# Designing a nanobody against a RelE/ParE family toxin

The target is a type II toxin-antitoxin system RelE/ParE family toxin from Thermodesulfobacteriota.

Target sequence: MKKVIFYETMAGKSPVEDFLDSLSSKQAQKAAWVFCLIEELQIVPTKYLKKLVDTDDIWEVRIDFANDIFRFLGFFDGAELIILNHSCPKTILQ

Starting nanobody, numbered sequentially along the chain: QVQLVESGGGLVQVGGSLRLSCVVSGSIRTILLMGWYRQAPGKRREMVADIIGKSSINYAGSVKGRFTISRDNAKKTSYLQMNNVKPEDTGVYYCRLLASSSYWGQGTQVTVSS

A model of the two together, with the target as the first chain:
């Protein structure tokens, strides 16, 4: 079973956690559901988790809710998916 | 290091009540999800109840109206109040936390007897 980790700096700051804390109830539900799904499935559909081509094994967590598009970038360390940053790329369609 | 410890499991009669506790030790900042899952022998672990974000509470259909999840942020504790228990509620109950990472407790056994 995979484990999702939200990166935290030495100073104890985590832009990813701060972003997640700012979400509405419905957005938070979708985000939690996607992260839980990633941990539970051996093969995660690419609509939720995709390895980015031509990168040094960077993975993208993909969360779509209504008109909101959330993307998180991370990498695997063994079975641990370490989420480094987040974005809301309104202009990115794939 | 963050650890989750469940307690309050045991034997309970059909129609009875039981309260499970999950104490979080260690430092955490933001809690995205705090919840309870259960697993009966030979079955997949299933969600029972969770609190997502600040106040979004969800229940599995099989426990809705009978179980209540709550939390005490000062004590870093999650509770699962189990009322009117049924034989199908028998299983190992796991506390789950999604915060800086995904954490699971070791589990506490709940056995419903007639």
């Amino acid at each position: 079973m995979k484990k999702v980790i939200f990166y935290e700096t030495m100073a104890g700051k985590s832009p990813v956690e701060d972003f997640l804390d700012s979400l509405s109830s419905k957005q938070a539900q979708k985000a939690a559901w996607v992260f839980c799904l990633i941990e539970e499935l051996q093969i995660v559909p690419t609509k939720y988790l995709k390895k980015l081509v031509d990168t040094d094994d960077i993975w993208e967590v993909r969360i779509d809710f209504a008109n909101d598009i959330f993307r998180f970038l991370g990498f695997f360390d063994g079975a641990e998916l370490i989420i480094l940053n987040h974005s809301c790329p309104k202009t990115i369609l794939q | 290091q963050v650890q989750l410890v469940e307690s309050g499991g045991g034997l309970v009669q059909v129609g009875g009540s039981l309260r499970l506790s999950c104490v979080v030790s260690g430092s955490i900042r933001t809690i995205l999800l705090m919840g309870w899952y259960r697993q009966a022998p030979g079955k997949r672990r299933e969600m029972v109840a969770d609190i997502i974000g600040k106040s979004s509470i969800n229940y599995a259909g099989s426990v809705k109206g009978r179980f209540t999840i709550s939390r005490d942020n000062a004590k870093k504790t999650s509770y699962l109040q189990m009322n009117n228990v049924k034989p199908e509620d028998t299983g190992v109950y796991y506390c789950r936390l999604l915060a800086s990472s995904s954490y699971w407790g070791q589990g506490t056994q709940v056995t419903v007897s007639s």

Every structure and change in binding described here comes from computer prediction, not from laboratory measurement.

## Step 1: S102D

Problem: The starting design is the first reference. Its Ser102, in CDR3, pairs backbone to backbone with target Val4 and hydrogen-bonds to target Glu39. What does aspartate do here?

Solution: The replacement is predicted to diminish binding, and the reference stays. The variant has no reliable docked arrangement. Serine can donate a hydrogen bond to Glu39, whereas aspartate probably repels it.

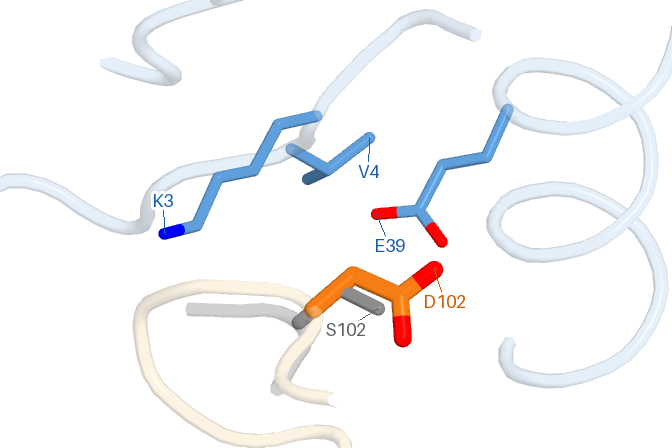
S102D is overlaid on the reference pose near target Lys3, Val4 and Glu39, with the old side chain gray, the new one orange and target residues blue. Each close-up shows one of several predicted models, with close polar atoms joined by dashes; the text follows the consensus of the predictions, so the two can differ.

## Step 2: G53R+S56T

Problem: In CDR2, Gly53 has no stable contact, while Ser56 touches and hydrogen-bonds to target Gln29. How do arginine and threonine compare?

Solution: Together they are predicted to boost binding greatly, and this design becomes the reference. Arg53 hydrogen-bonds to the backbone of target Leu20, Asp21 and Leu23 and rests against target Ala28. Thr56 only grazes target Ser25 and Gln29, and binder Ile52 loses target Ala32. Arginine plausibly suits the exposed carbonyls at a helix end, though its effect is not separated from threonine's.

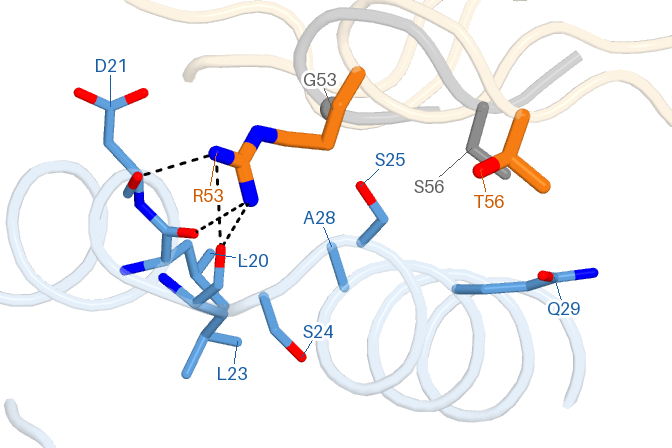
G53R+S56T is shown with target Leu20, Asp21, Leu23, Ser25, Ala28 and Gln29.

## Step 3: R53G+L98D

Problem: Arg53 bonds to the target backbone around Asp21, and Leu98 in CDR3 lies against target Phe6. What follows from glycine and aspartate at these positions?

Solution: The pair is predicted to diminish binding sharply and is dropped. No dependable pose emerges. Glycine gives up the side-chain hydrogen bonds, and aspartate puts a charge beside an aromatic ring, so either could contribute.

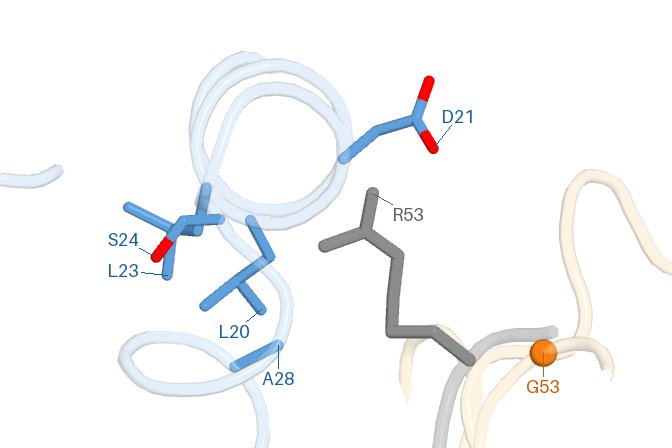
R53G is overlaid on the reference pose near target Leu20, Asp21, Leu23 and Ala28.

## Step 4: R29K+S101D

Problem: Arg29 in CDR1 forms a salt bridge with target Asp18 and bonds to the backbone of target Gly12. Ser101 in CDR3 bonds to the backbone of target Val4. How do lysine and aspartate fare?

Solution: These replacements are predicted to diminish binding greatly, so the reference stands. Lys29 pairs with target Glu8 instead, while Asp101 pairs with target Lys3 and touches target Ile5. Binder Thr56 gains a bond to target Ser25, but binder Thr30 leaves target Asp21, and binder Ser102 loses its backbone pairing with Val4. The new contacts apparently cannot make up for the lost ones.

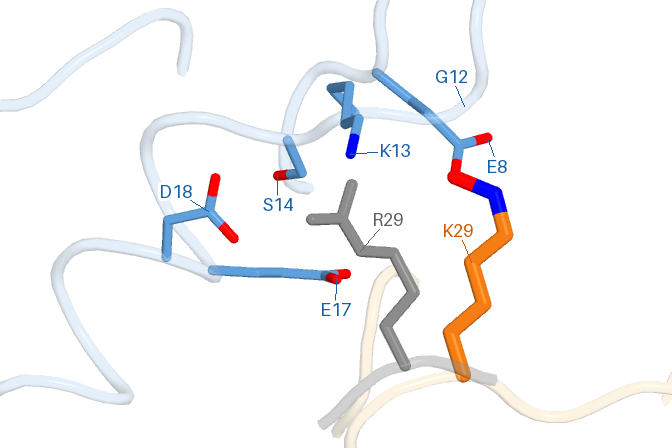
R29K is shown with target Glu8, Gly12, Glu17 and Asp18.

## Step 5: I52R

Problem: Ile52 in CDR2 sits against Ala28 and Gln29 on a target helix. What happens with arginine?

Solution: Arginine is predicted to diminish binding severely and is not kept. The variant's placement is uncertain. This close, largely nonpolar contact may depend on isoleucine's compact, branched shape.

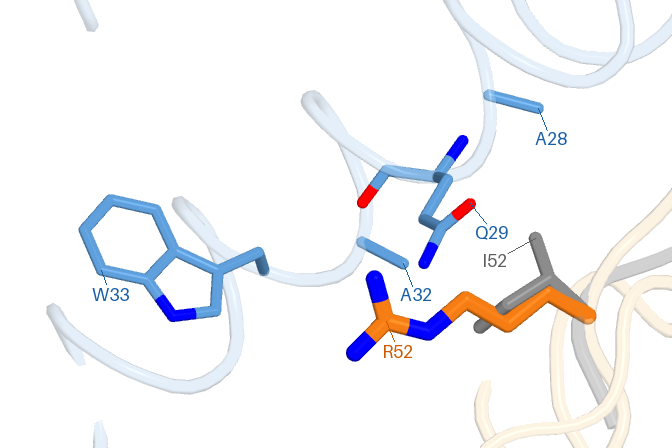
I52R is overlaid on the reference pose near target Ala28, Gln29, Ala32 and Trp33.

## Step 6: R96I

Problem: Arg96 in CDR3 lies against target Cys36 and forms salt bridges with target Glu39 and Glu40. How does isoleucine perform?

Solution: The reference remains, because isoleucine is predicted to diminish binding greatly. No trustworthy complex results. A short hydrocarbon side chain probably leaves the glutamates without their positive partner.

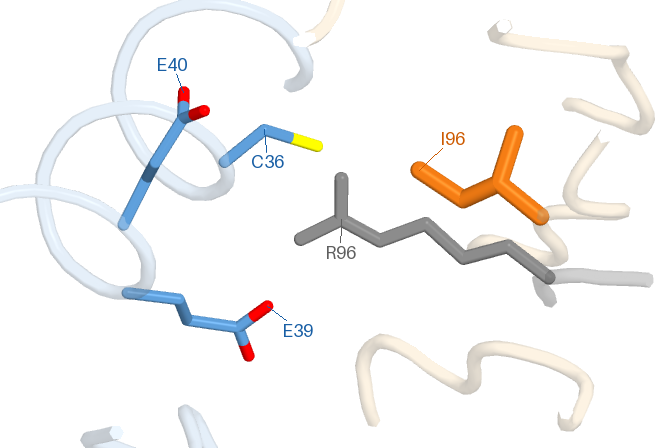
R96I is shown with target Cys36, Glu39 and Glu40.

## Step 7: L33K+L98V

Problem: Leu33 in CDR1 touches target Ala32, and Leu98 touches target Phe6. What is the effect of lysine and valine?

Solution: The combination is predicted to diminish binding steeply and is set aside. The binder finds no well-defined position. Lysine may bring charge into a nonpolar patch, and valine may be too short to fill leucine's space, but their shares are unknown.

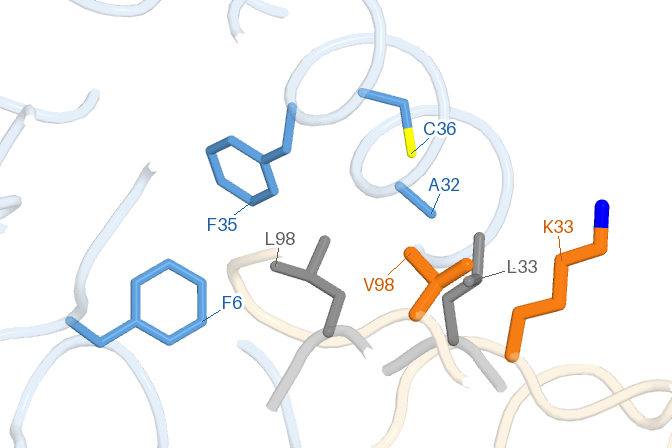
L33K+L98V is shown with target Phe6, Ala32, Phe35 and Cys36.

## Step 8: R53V+L98N

Problem: Arg53 donates hydrogen bonds to the target backbone, while Leu98 makes a nonpolar contact with target Phe6. Where do valine and asparagine lead?

Solution: They are predicted to diminish binding greatly, leaving the reference in place. The docking is unreliable. Valine's side chain cannot hydrogen-bond, and asparagine is a polar substitute for leucine, so both are plausible causes.

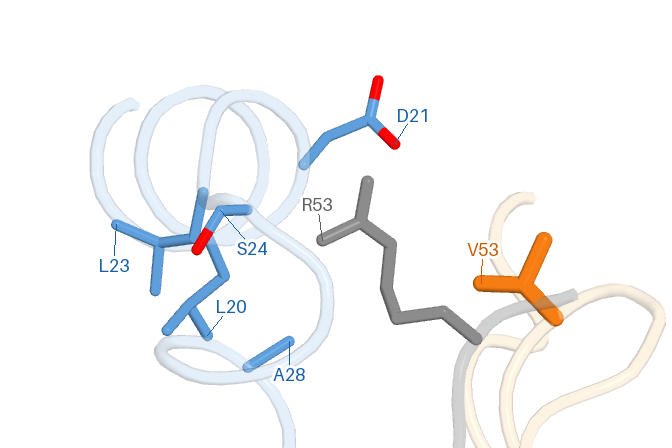
R53V is overlaid on the reference pose near target Leu20, Asp21, Leu23 and Ala28.

## Step 9: R53H

Problem: Arg53 reaches the backbone of target Leu20, Asp21 and Leu23 and leans on target Ala28. What does histidine change?

Solution: Histidine is predicted to leave binding about the same, and the reference keeps arginine. His53 bonds to the backbone of Leu20 and Asp21 and touches Asp21 and Ala28, but misses Leu23. Binder Leu32 gains target Phe35, and binder Ile52 regains target Ala32. Since histidine is usually neutral, donating hydrogen bonds may matter more here than carrying a charge.

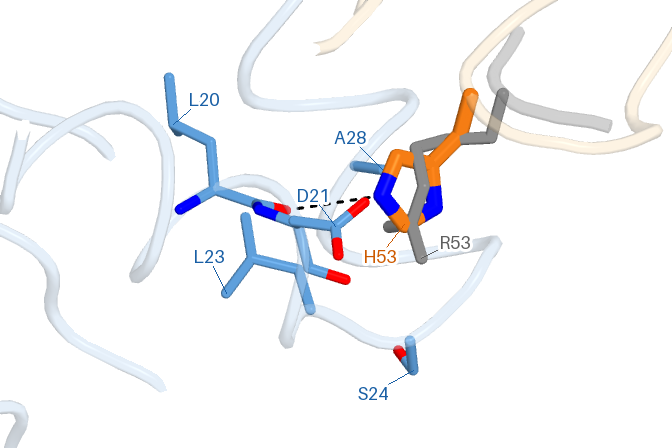
R53H is shown with target Leu20, Asp21, Leu23 and Ala28.

## Step 10: R29Y

Problem: Arg29 engages target Asp18 and the backbone of target Gly12. How does tyrosine compare?

Solution: Tyrosine is predicted to diminish binding greatly and is discarded. The complex cannot be modelled with confidence. The likely cost is that no positive side chain takes over beside Asp18, although the ring may also fit poorly.

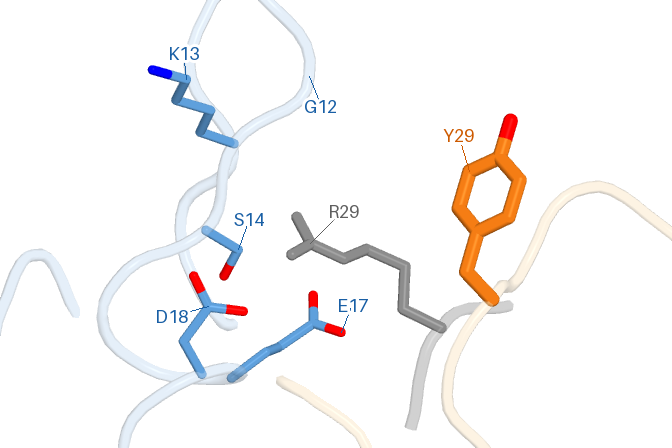
R29Y is overlaid on the reference pose near target Gly12, Glu17 and Asp18.

## Step 11: S101G

Problem: Ser101 hydrogen-bonds to the backbone of Val4 in the target's strand. What does glycine do?

Solution: This replacement is predicted to diminish binding sharply, so serine stays. Gly101 only brushes target Val4, Ile5 and Phe6, while binder Tyr103 picks up target Lys3. Losing the hydroxyl and adding flexibility probably loosens CDR3 along the strand.

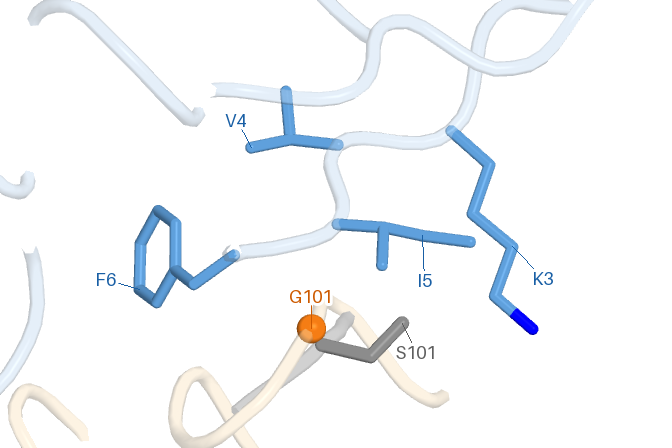
S101G is shown with target Lys3, Val4, Ile5 and Phe6.

## Step 12: S100N

Problem: Ser100 in CDR3 pairs backbone to backbone with target Phe6. What comes of asparagine?

Solution: Asparagine is predicted to boost binding, giving a new reference. Asn100 keeps the same backbone pairing, and binder Arg29 loses its bond to target Gly12. The contacts offer no clear explanation for the gain.

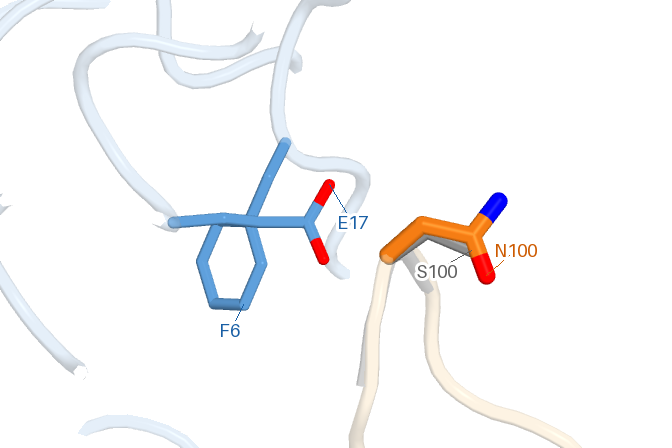
S100N is shown with target Phe6 and Glu17.

## Step 13: R29Y+N58H

Problem: Arg29 now forms salt bridges with target Glu17 and Asp18, and Asn58 in CDR2 hydrogen-bonds to target Gln29. How do tyrosine and histidine fare together?

Solution: The pair is predicted to diminish binding greatly and is not carried forward. No convincing pose appears. Tyrosine alone had a similar effect in step 10, so it may suffice as the cause, leaving histidine's role open.

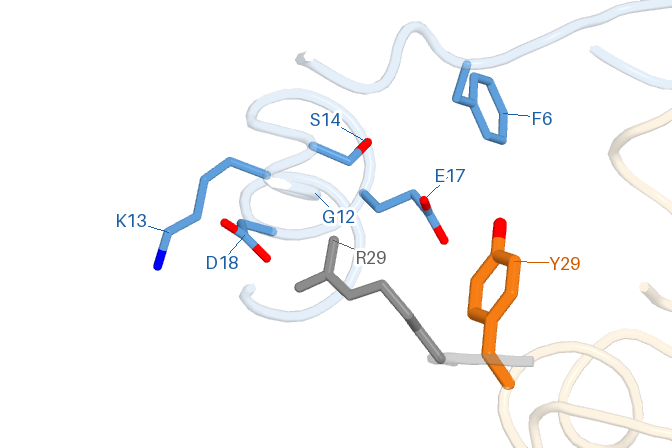
R29Y is overlaid on the reference pose near target Gly12, Glu17 and Asp18.

## Step 14: I52L+R96M

Problem: Ile52 meets target Ala28 and Gln29, while Arg96 meets target Cys36, Glu39 and Glu40. What do leucine and methionine bring?

Solution: They are predicted to diminish binding severely, and the reference holds. The binder's position is unresolved. Methionine is long but uncharged, so lost salt bridges are a likely cause, as in step 6. Leucine's different branching could also matter.

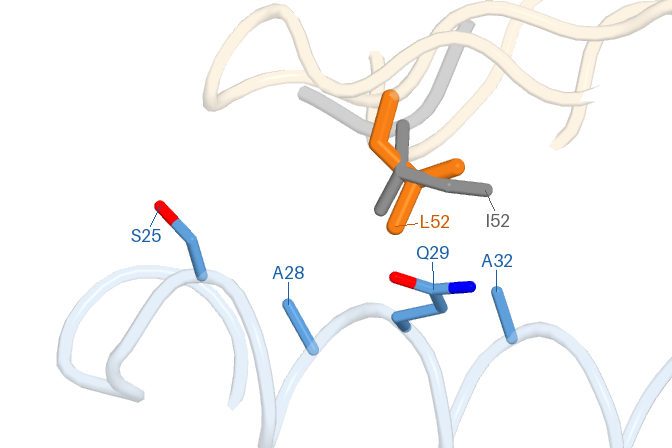
I52L is overlaid on the reference pose near target Ser25, Ala28, Gln29 and Ala32.

## Step 15: R29Q+T30R

Problem: Arg29 pairs with target Glu17 and Asp18, while its CDR1 neighbor Thr30 only skims target Glu17 and Asp21. What happens with glutamine and arginine?

Solution: This combination is predicted to boost binding and becomes the reference. Gln29 makes no lasting contact, but Arg30 lies along Glu17 and forms salt bridges with Asp18 and Asp21. Binder Leu98 loses target Phe6, and binder Ser101 loses a contact with target Ile5. The acidic helix may be better served by arginine at position 30, though neither replacement is tested alone.

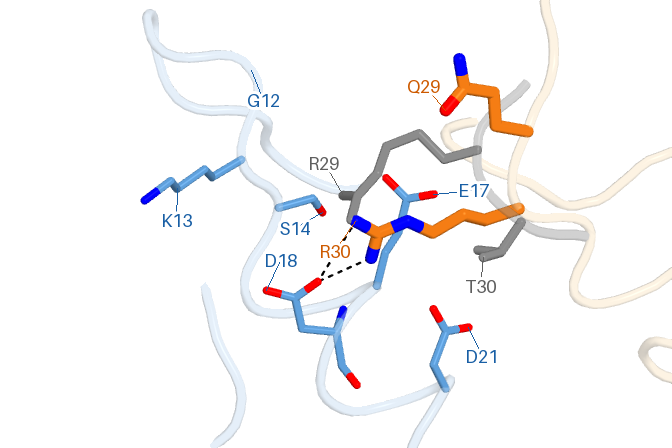
R29Q+T30R is shown with target Glu17, Asp18 and Asp21.

## Step 16: L33P+S102E

Problem: Leu33 touches target Ala32, and Ser102 bonds to target Val4 and Glu39. What is the result of proline and glutamate?

Solution: The two are predicted to diminish binding greatly and are left out. No reliable arrangement is found. Glutamate probably repels Glu39, as aspartate may in step 1, and proline could distort CDR1.

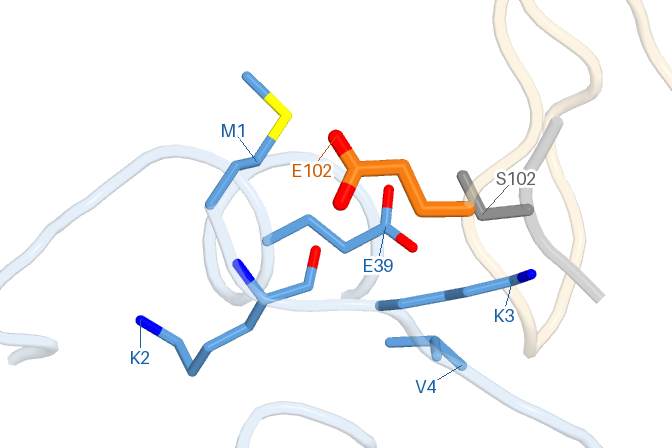
S102E is overlaid on the reference pose near target Lys3, Val4 and Glu39.

## The resulting design

The best design is the reference from step 15, carrying R29Q+T30R+G53R+S56T+S100N. Its interface is modelled with confidence, and it is predicted to bind far better than the start.

Final sequence: QVQLVESGGGLVQVGGSLRLSCVVSGSIQRILLMGWYRQAPGKRREMVADIIRKSTINYAGSVKGRFTISRDNAKKTSYLQMNNVKPEDTGVYYCRLLANSSYWGQGTQVTVSS

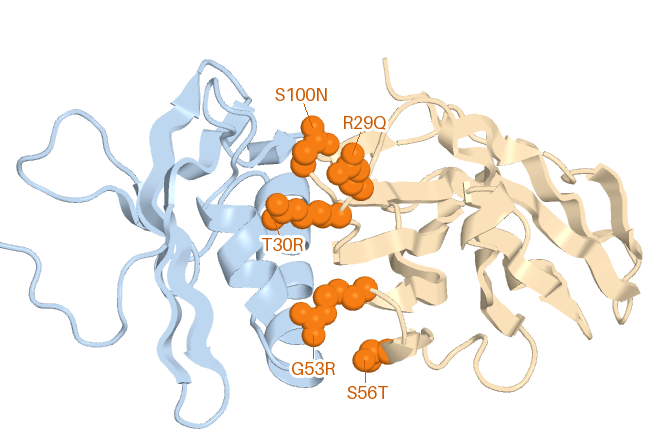
The whole final complex shows the target in pale blue, the binder in pale orange and side chains that differ from the start as orange spheres.

## What this target wants from a binder

The predictions favor positive side chains at two acidic patches: binder Arg30 beside target Glu17, Asp18 and Asp21, and binder Arg96 beside target Glu39 and Glu40. Position 53 appears to need a side chain that donates hydrogen bonds to the target backbone around Leu20 and Asp21, with arginine and histidine serving about equally.

Binder Leu32, Leu33, Ile52 and Leu98 supply nonpolar contact along the target helix from Ala28 to Phe35, and binder Asn58 bonds to its Gln29. In CDR3, the predictions favor Asn100, Ser101 and Ser102, which hydrogen-bond along the target strand at Val4 and Phe6.

They disfavor acid at binder position 102, glycine at 101, arginine at 52, uncharged residues at 96, and removing Arg29 without another arginine to meet the acidic helix. Replacing Leu33 or Leu98 also looks risky, although that evidence comes only from paired replacements.